Minibinder designs against an archaeal Tox-PL-2 domain-containing protein

The target was a Tox-PL-2 domain-containing protein from an archaeon, possibly one domain of a longer chain. Its site was a largely hydrophobic helical stretch and the loop after it. The binder was a helical minibinder of 89 residues.

Target sequence: MKPDCYKCDYKRDIPGNANIACHHPAFKDIHNNPMAEIMGIFASVGRVSPIQIHTDGIKVVGNAHGIKNGWFNHPLSFDPTWLDACNGFKGLKVIKK

Starting binder: PSLAEYRRLERILRRIAQKIAKKYGVSDRDMKIAERRAMKIFKKMSFKQQQNVLAMLLFSLAGEPFSWNEVTKKTYTIKELEEMLRKVQ

Co-folded model of the target and the binder:
């Protein structure tokens, strides 16, 4: 059963974009990294995709079709539809009202 | 690293920007703005970070997935980066 990233505590909205970002602590060093900033600049103008960033501390599996088409640039910008698996989901679905 | 080596890495970044503009039909104005912003950040990075981000951009242009941890552990020589640049559309 795949988690719903739209309901994950680590979800961050991207202004003006239907895609979201994942701010799981394992990606802490990526989101504020100047290398990722450069990647993001070029992705915004030219679809420099796919960006698949893997790191220790979490296992994330993206759907191959979504990755190939540039719809799953996790954790920087992705459509949660293309998430196949994640072991880092944090949600309080019973408590969050 | 020498001034000449830094200039070679900067040239690779400019060539990547040119290839992106051609591949995706980005206007000259929009690409110059993006390149200028990227170059400002790039020039503040260490030589190793410059090598790493160029490799990441080249993998991305080629449609090749990469591991952040694996790329940042490696040293990509200028010659390797130039070869990668010649292979991408």

Every structure and binding outcome here was computed, and nothing was measured. Each design was made from the incumbent, the best design so far, and compared with it. Edits always refer to the binder.

Design 1 was A34W/W68M/N69H. Binder A34 had touched target V45, and N69 had hydrogen-bonded to target T55. W68 had packed against target I30, N33, M35, A36 and I53, with a backbone hydrogen bond to H54. The mutant was classified as strongly affinity-reducing in the prediction. W34 reached more of the target, but M68 kept only target A36 and I53, and H69 had no steady contact. The losses at 68 and 69 probably outweighed the gain.

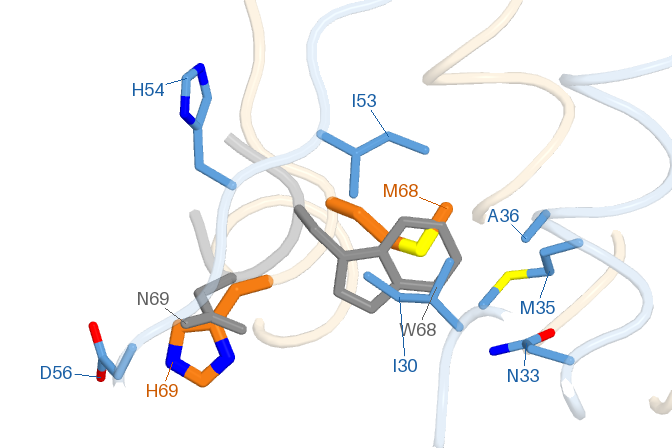
W68M/N69H with target I30, N33, M35, A36, I53, H54 and D56, with old side chains gray, new ones orange and target residues blue. Dashes in these pictures mark polar contacts in a single prediction; the discussion ignores those that don't recur across predictions.

Design 2 was Y24F/W68D/N69L, again changing 68 and 69. Binder Y24 had lain against target G46 and R47, hydrogen-bonding to the R47 backbone. Following these edits, the binder was predicted to bind less tightly. F24 still packed but lacked the hydroxyl for that bond, D68 only grazed target I53, and L69 lost contact. A small, charged aspartate was probably a poor match for the greasy surface tryptophan had covered.

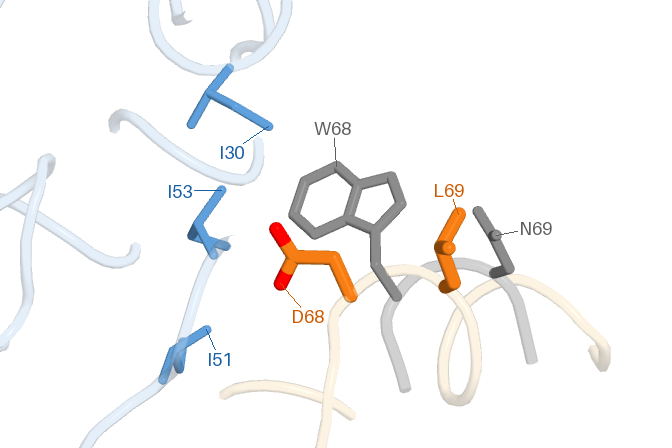
W68D/N69L near target I30, I51 and I53, with the old binder superposed on the new pose.

Design 3 was L13Q/S60E/W68M. Besides the tryptophan, it replaced L13, which had packed on target F42, and S60, which had hydrogen-bonded to the target P50 backbone. Given these edits, the model expected diminished binding. Q13 and E60 barely reached the target, and M68 held only target M35 and A36. All three positions gave something up, so the blame could not be assigned.

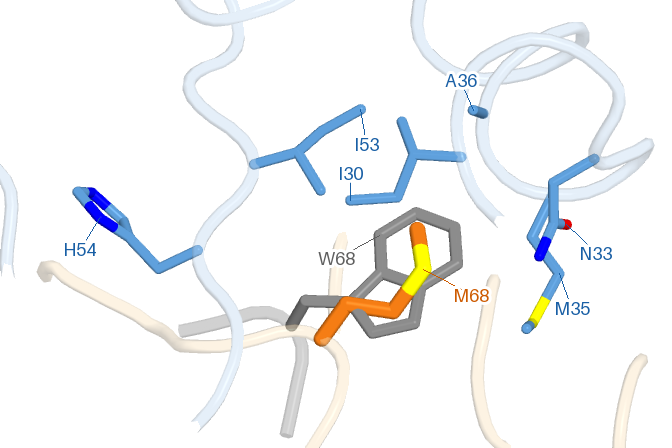
W68M with target I30, N33, M35, A36, I53 and H54.

Design 4 was V26Y/L57Q/W68Y. Binder V26 had touched target V45, L57 had met target M39 and F42, and W68 had covered its usual patch. Set against the incumbent, the variant was a weaker predicted binder. Y26 added hydrogen bonds to the target backbone, and Y68 kept the H54 bond. However, Y68 lost target A36 and I53, and Q57 lost M39, suggesting that new polar bonds did not repay the lost hydrophobic packing.

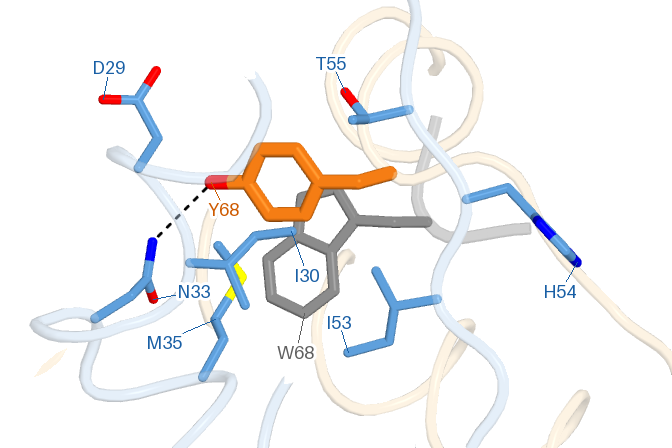
W68Y with target D29, I30, N33, M35, I53, H54 and T55.

Design 5 was F42M/E64A. Binder F42 had packed on target I38, while E64 had no steady contact. The predicted call was essentially no effect on binding, and the incumbent stayed. M42 still met target I38 and A64 stayed clear, so that contact apparently did not need a ring.

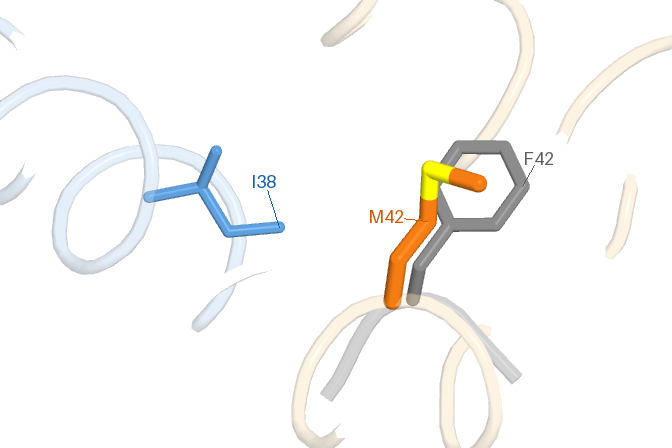
F42M with target I38.

Design 6 was A17W/L57K/E64W. Binder A17 and L57 had both touched target F42, L57 also met M39, and E64 had been free. Following these edits, the modelled complex showed impaired binding. W17 added target V45 and W64 brushed S49, but K57 lost M39, and binder M31 and A38 came off target F42. Added bulk and a charge in the hydrophobic center may both have disturbed the fit.

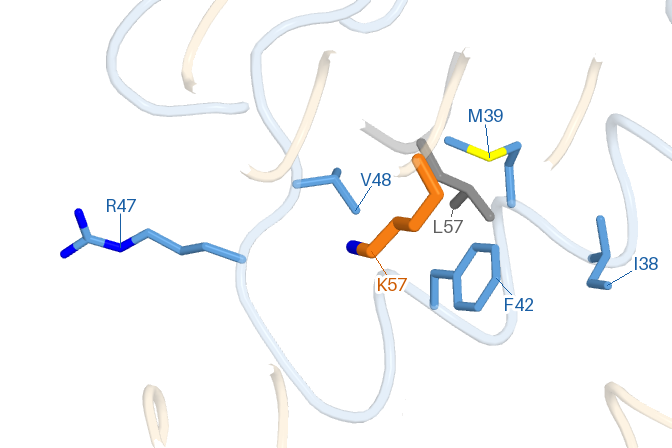
L57K with target I38, M39, F42, R47 and V48.

Design 7 was A38P/N52L. Binder A38 had sat against target I38 and F42, and N52 had skimmed target M35. The mutant was classified as affinity-neutral in the prediction and was not kept. P38 added target I41, L52 packed on target M35, and binder R37 formed a salt bridge with target E37. These contacts did not explain the lack of gain, though proline can strain a helix.

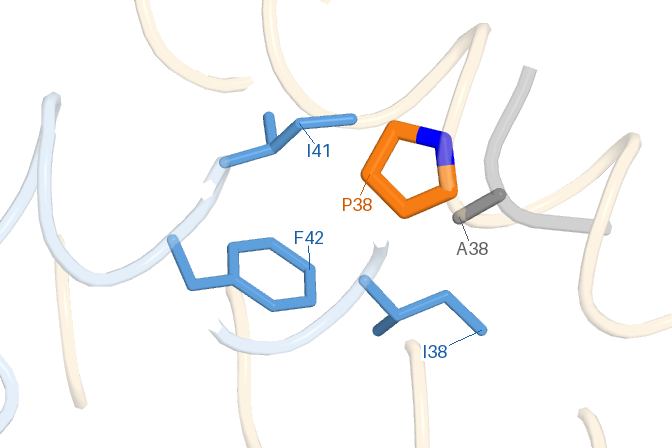
A38P with target I38, I41 and F42.

Design 8 was A17K/I41L/Q49R. Binder A17 had touched target F42, binder I41 had met target P34, E37 and I38, and Q49 had lain on target M35. The binder was expected to bind about as tightly as the incumbent, which stayed. K17 still packed on target F42, presumably through its hydrocarbon stem. L41 lost target P34, and R49 traded packing for a hydrogen bond to target N33, perhaps an even exchange.

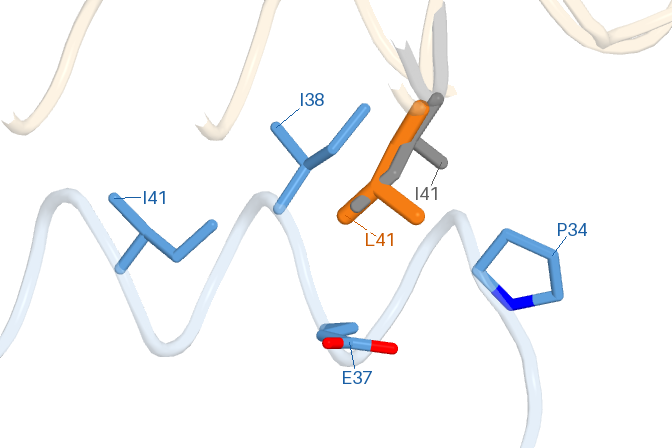
I41L with target P34, E37, I38 and I41.

Design 9 was I20G/A38V/M45L. Binder I20 had packed on target F42 and V48, A38 on target I38 and F42, and M45 on target P34, M35 and I38. Given these edits, the model expected improved binding, and this became the incumbent. V38 added target I41 and binder A34 reached target F42, although G20 barely made contact and L45 kept only P34. The helices may have seated better, but no edit could be credited alone.

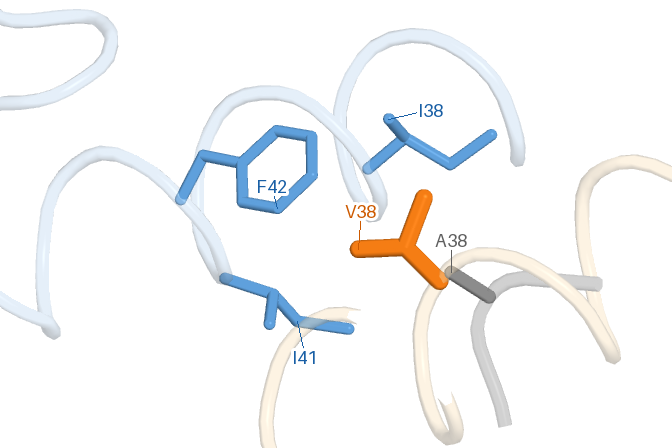
A38V with target I38, I41 and F42.

Design 10 was F66K/W68F. Binder F66 had packed on target M39 and I53 and, like W68, made a backbone hydrogen bond with target H54. The variant was a weaker predicted binder than the incumbent. K66 only grazed H54, while F68 kept its bond but lost target N33, A36 and I53. Uncovering target I53 from both sides was a likely cost, despite new contacts from binder P65 and S67.

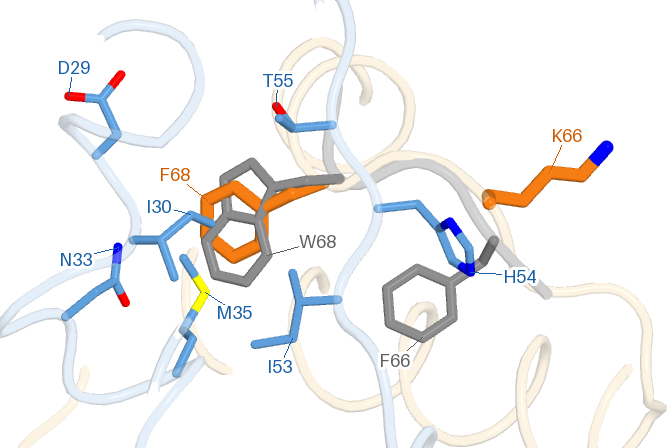
F66K/W68F with target D29, I30, N33, M35, I53, H54 and T55.

Design 11 was M31H/R37F/V53M. Binder M31 had touched target F42, V45 and V48, R37 had lain on target I41, and V53 on target M35 and I38. The predicted call was reduced binding. M53 added target M39, but neither H31 nor F37 held a steady contact, which probably loosened the second helix's grip.

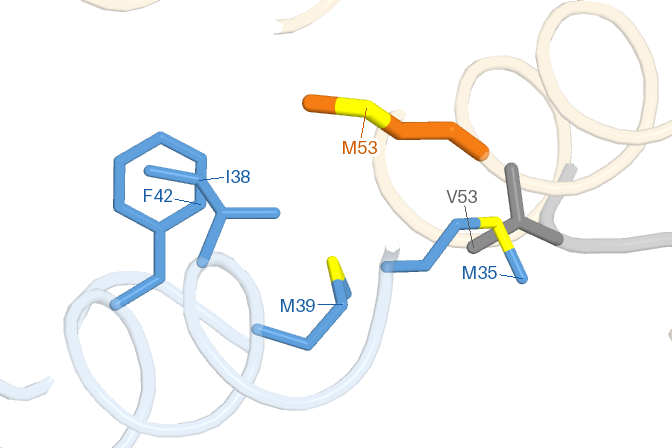
V53M with target M35, I38, M39 and F42.

Design 12 was A34I/W68V/N69H. Binder A34 had touched target F42 and V45, W68 had retained its broad patch, and N69 had hydrogen-bonded to target T55 and the D56 backbone. The modelled complex showed severely impaired binding. I34 kept the same partners, but V68 held only target I30 and I53 and lost the H54 bond, while H69 disengaged. As in design 1, this pointed to 68 and 69.

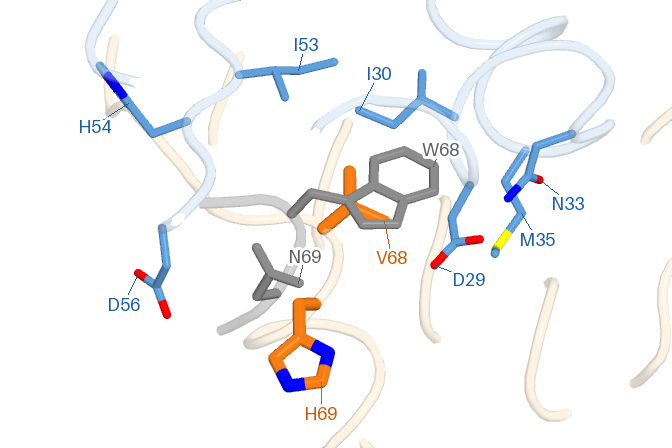
W68V/N69H with target D29, I30, N33, M35, I53, H54 and D56.

Design 13 was M31F/V38N/F66H. Binder M31 had met target F42, V45 and V48, V38 had met target I38, I41 and F42, and F66 had covered target M39 and I53. The prediction classified the mutant as strongly affinity-reducing. F31 lost contact, N38 kept only target F42, and H66 kept only its backbone bond. The more polar residues at 38 and 66 probably suited these hydrophobic surfaces poorly.

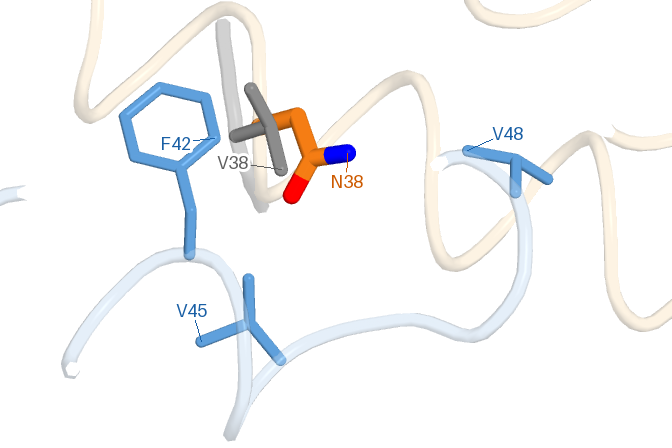
V38N near target F42, V45 and V48, with the old binder superposed on the new pose.

Design 14 was L13S/I16A/L45H. Binder L13 had packed on target F42 and L45 on target P34, while I16 had no steady contact. Following these edits, the binder was predicted to bind far less tightly. H45 still touched P34, but S13 lost target F42, as did binder M31 and A34. Shrinking two hydrophobic residues in the first helix may have undermined the binder's own packing.

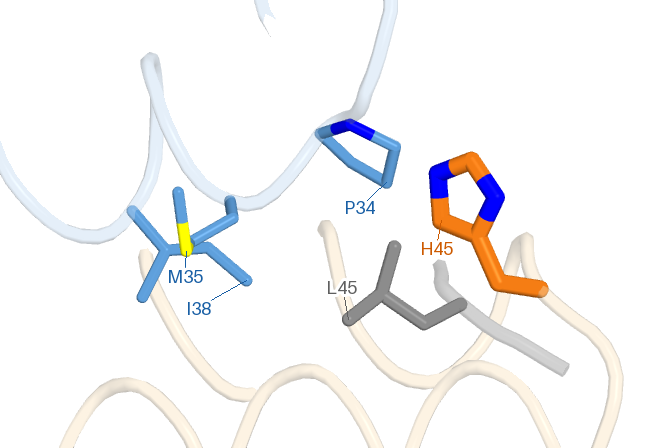
L45H with target P34, M35 and I38.

Design 15 was E5D/M31P. Binder E5 had no steady contact, and M31 had packed on target F42, V45 and V48. The model expected improved binding, and both edits passed into the new incumbent. D5 stayed clear and P31 moved to target R47, while binder A21, R29 and E35 gained target R47, V45 and F42, respectively. Unlike histidine or phenylalanine here, proline kept a contact, and it may have reshaped the start of its helix.

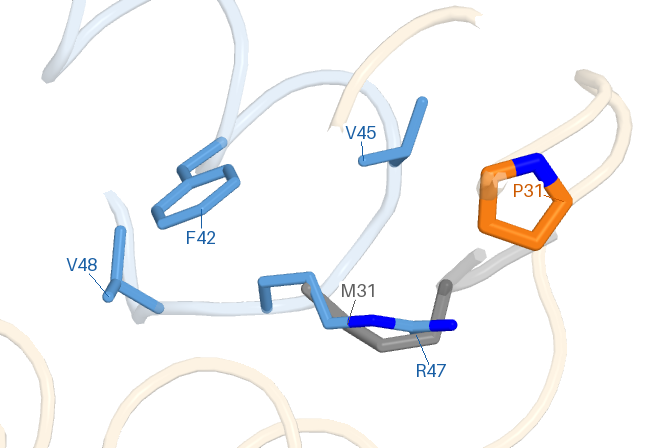
M31P with target F42, V45, R47 and V48.

Design 16 was D30E/I33R/T77S, at binder positions with no steady target contact. The variant was predicted to be roughly equivalent to the incumbent and was not kept. The new residues also stayed clear, which probably explained the result, although binder R29 slipped off target V45.

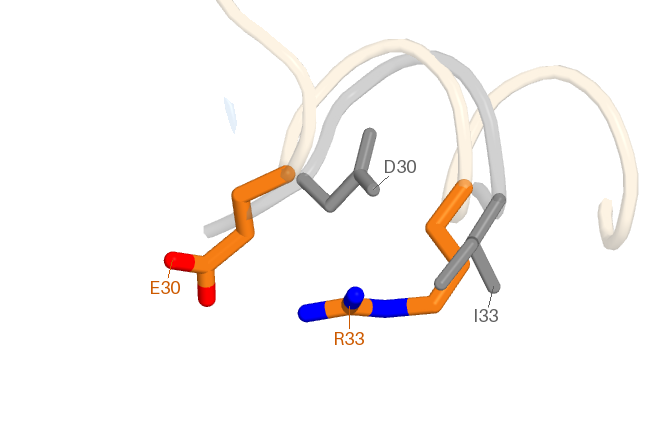
D30E/I33R, with no target residue near enough to be drawn.

Design 17 was N69D/T77S/E80K. Binder N69 had packed on target T55 and D56, hydrogen-bonding to T55 and the D56 backbone, whereas T77 and E80 had no steady contact. The predicted call was enhanced binding, and all three edits were kept. D69 retained the packing and the bond to the backbone, but lost the T55 bond and sat near the like charge of target D56. S77 and K80 stayed clear, and binder P65 gained target I67. The contacts did not readily explain the improvement.

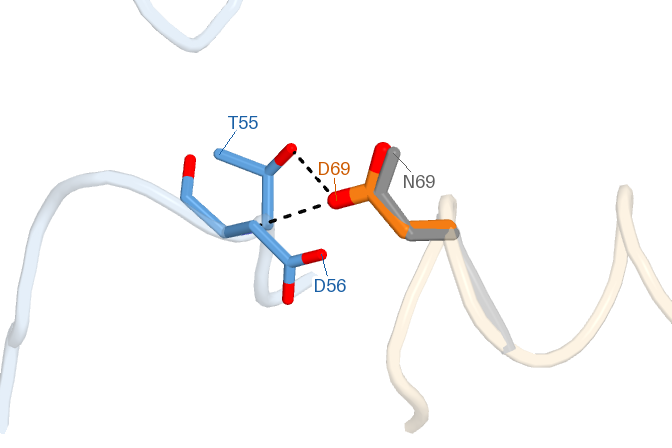
N69D with target T55 and D56.

Design 17 was the best overall, carrying E5D/I20G/M31P/A38V/M45L/N69D/T77S/E80K. It had a confidently modelled interface and was predicted to bind far better than the start.

Final binder: PSLADYRRLERILRRIAQKGAKKYGVSDRDPKIAERRVMKIFKKLSFKQQQNVLAMLLFSLAGEPFSWDEVTKKTYSIKKLEEMLRKVQ

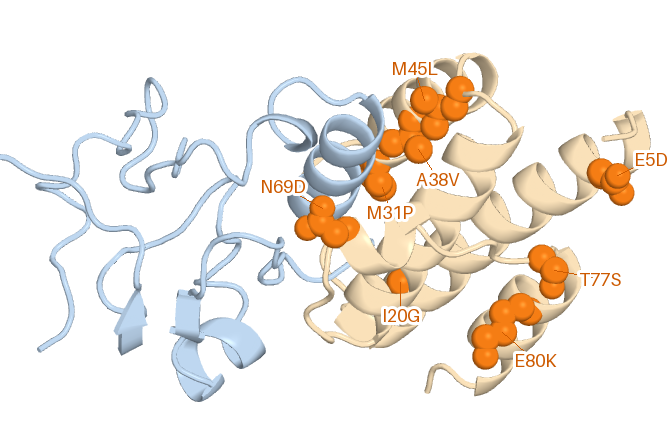
The whole final complex, with the target pale blue, the binder pale orange and side chains that differ from the start as orange spheres.

The predictions favored hydrophobic cover for target M35, I38, M39 and F42, supplied by binder L13, V38, I41, V53, M56 and L57. They also favored F66 and W68 over target I53, with backbone hydrogen bonds to H54. Every design that replaced W68 fared worse, even with another aromatic, although each carried other edits too. Binder position 69 seemed to suit a short polar residue, asparagine or aspartate, beside target T55 and D56, and position 31 did best in a design with proline. Binder positions 17, 41, 42 and 49 tolerated some change. The predictions argued against polar or charged residues at binder 13, 38, 57 and 66, against histidine or phenylalanine at 31, and against trading central packing for extra contacts at the rim.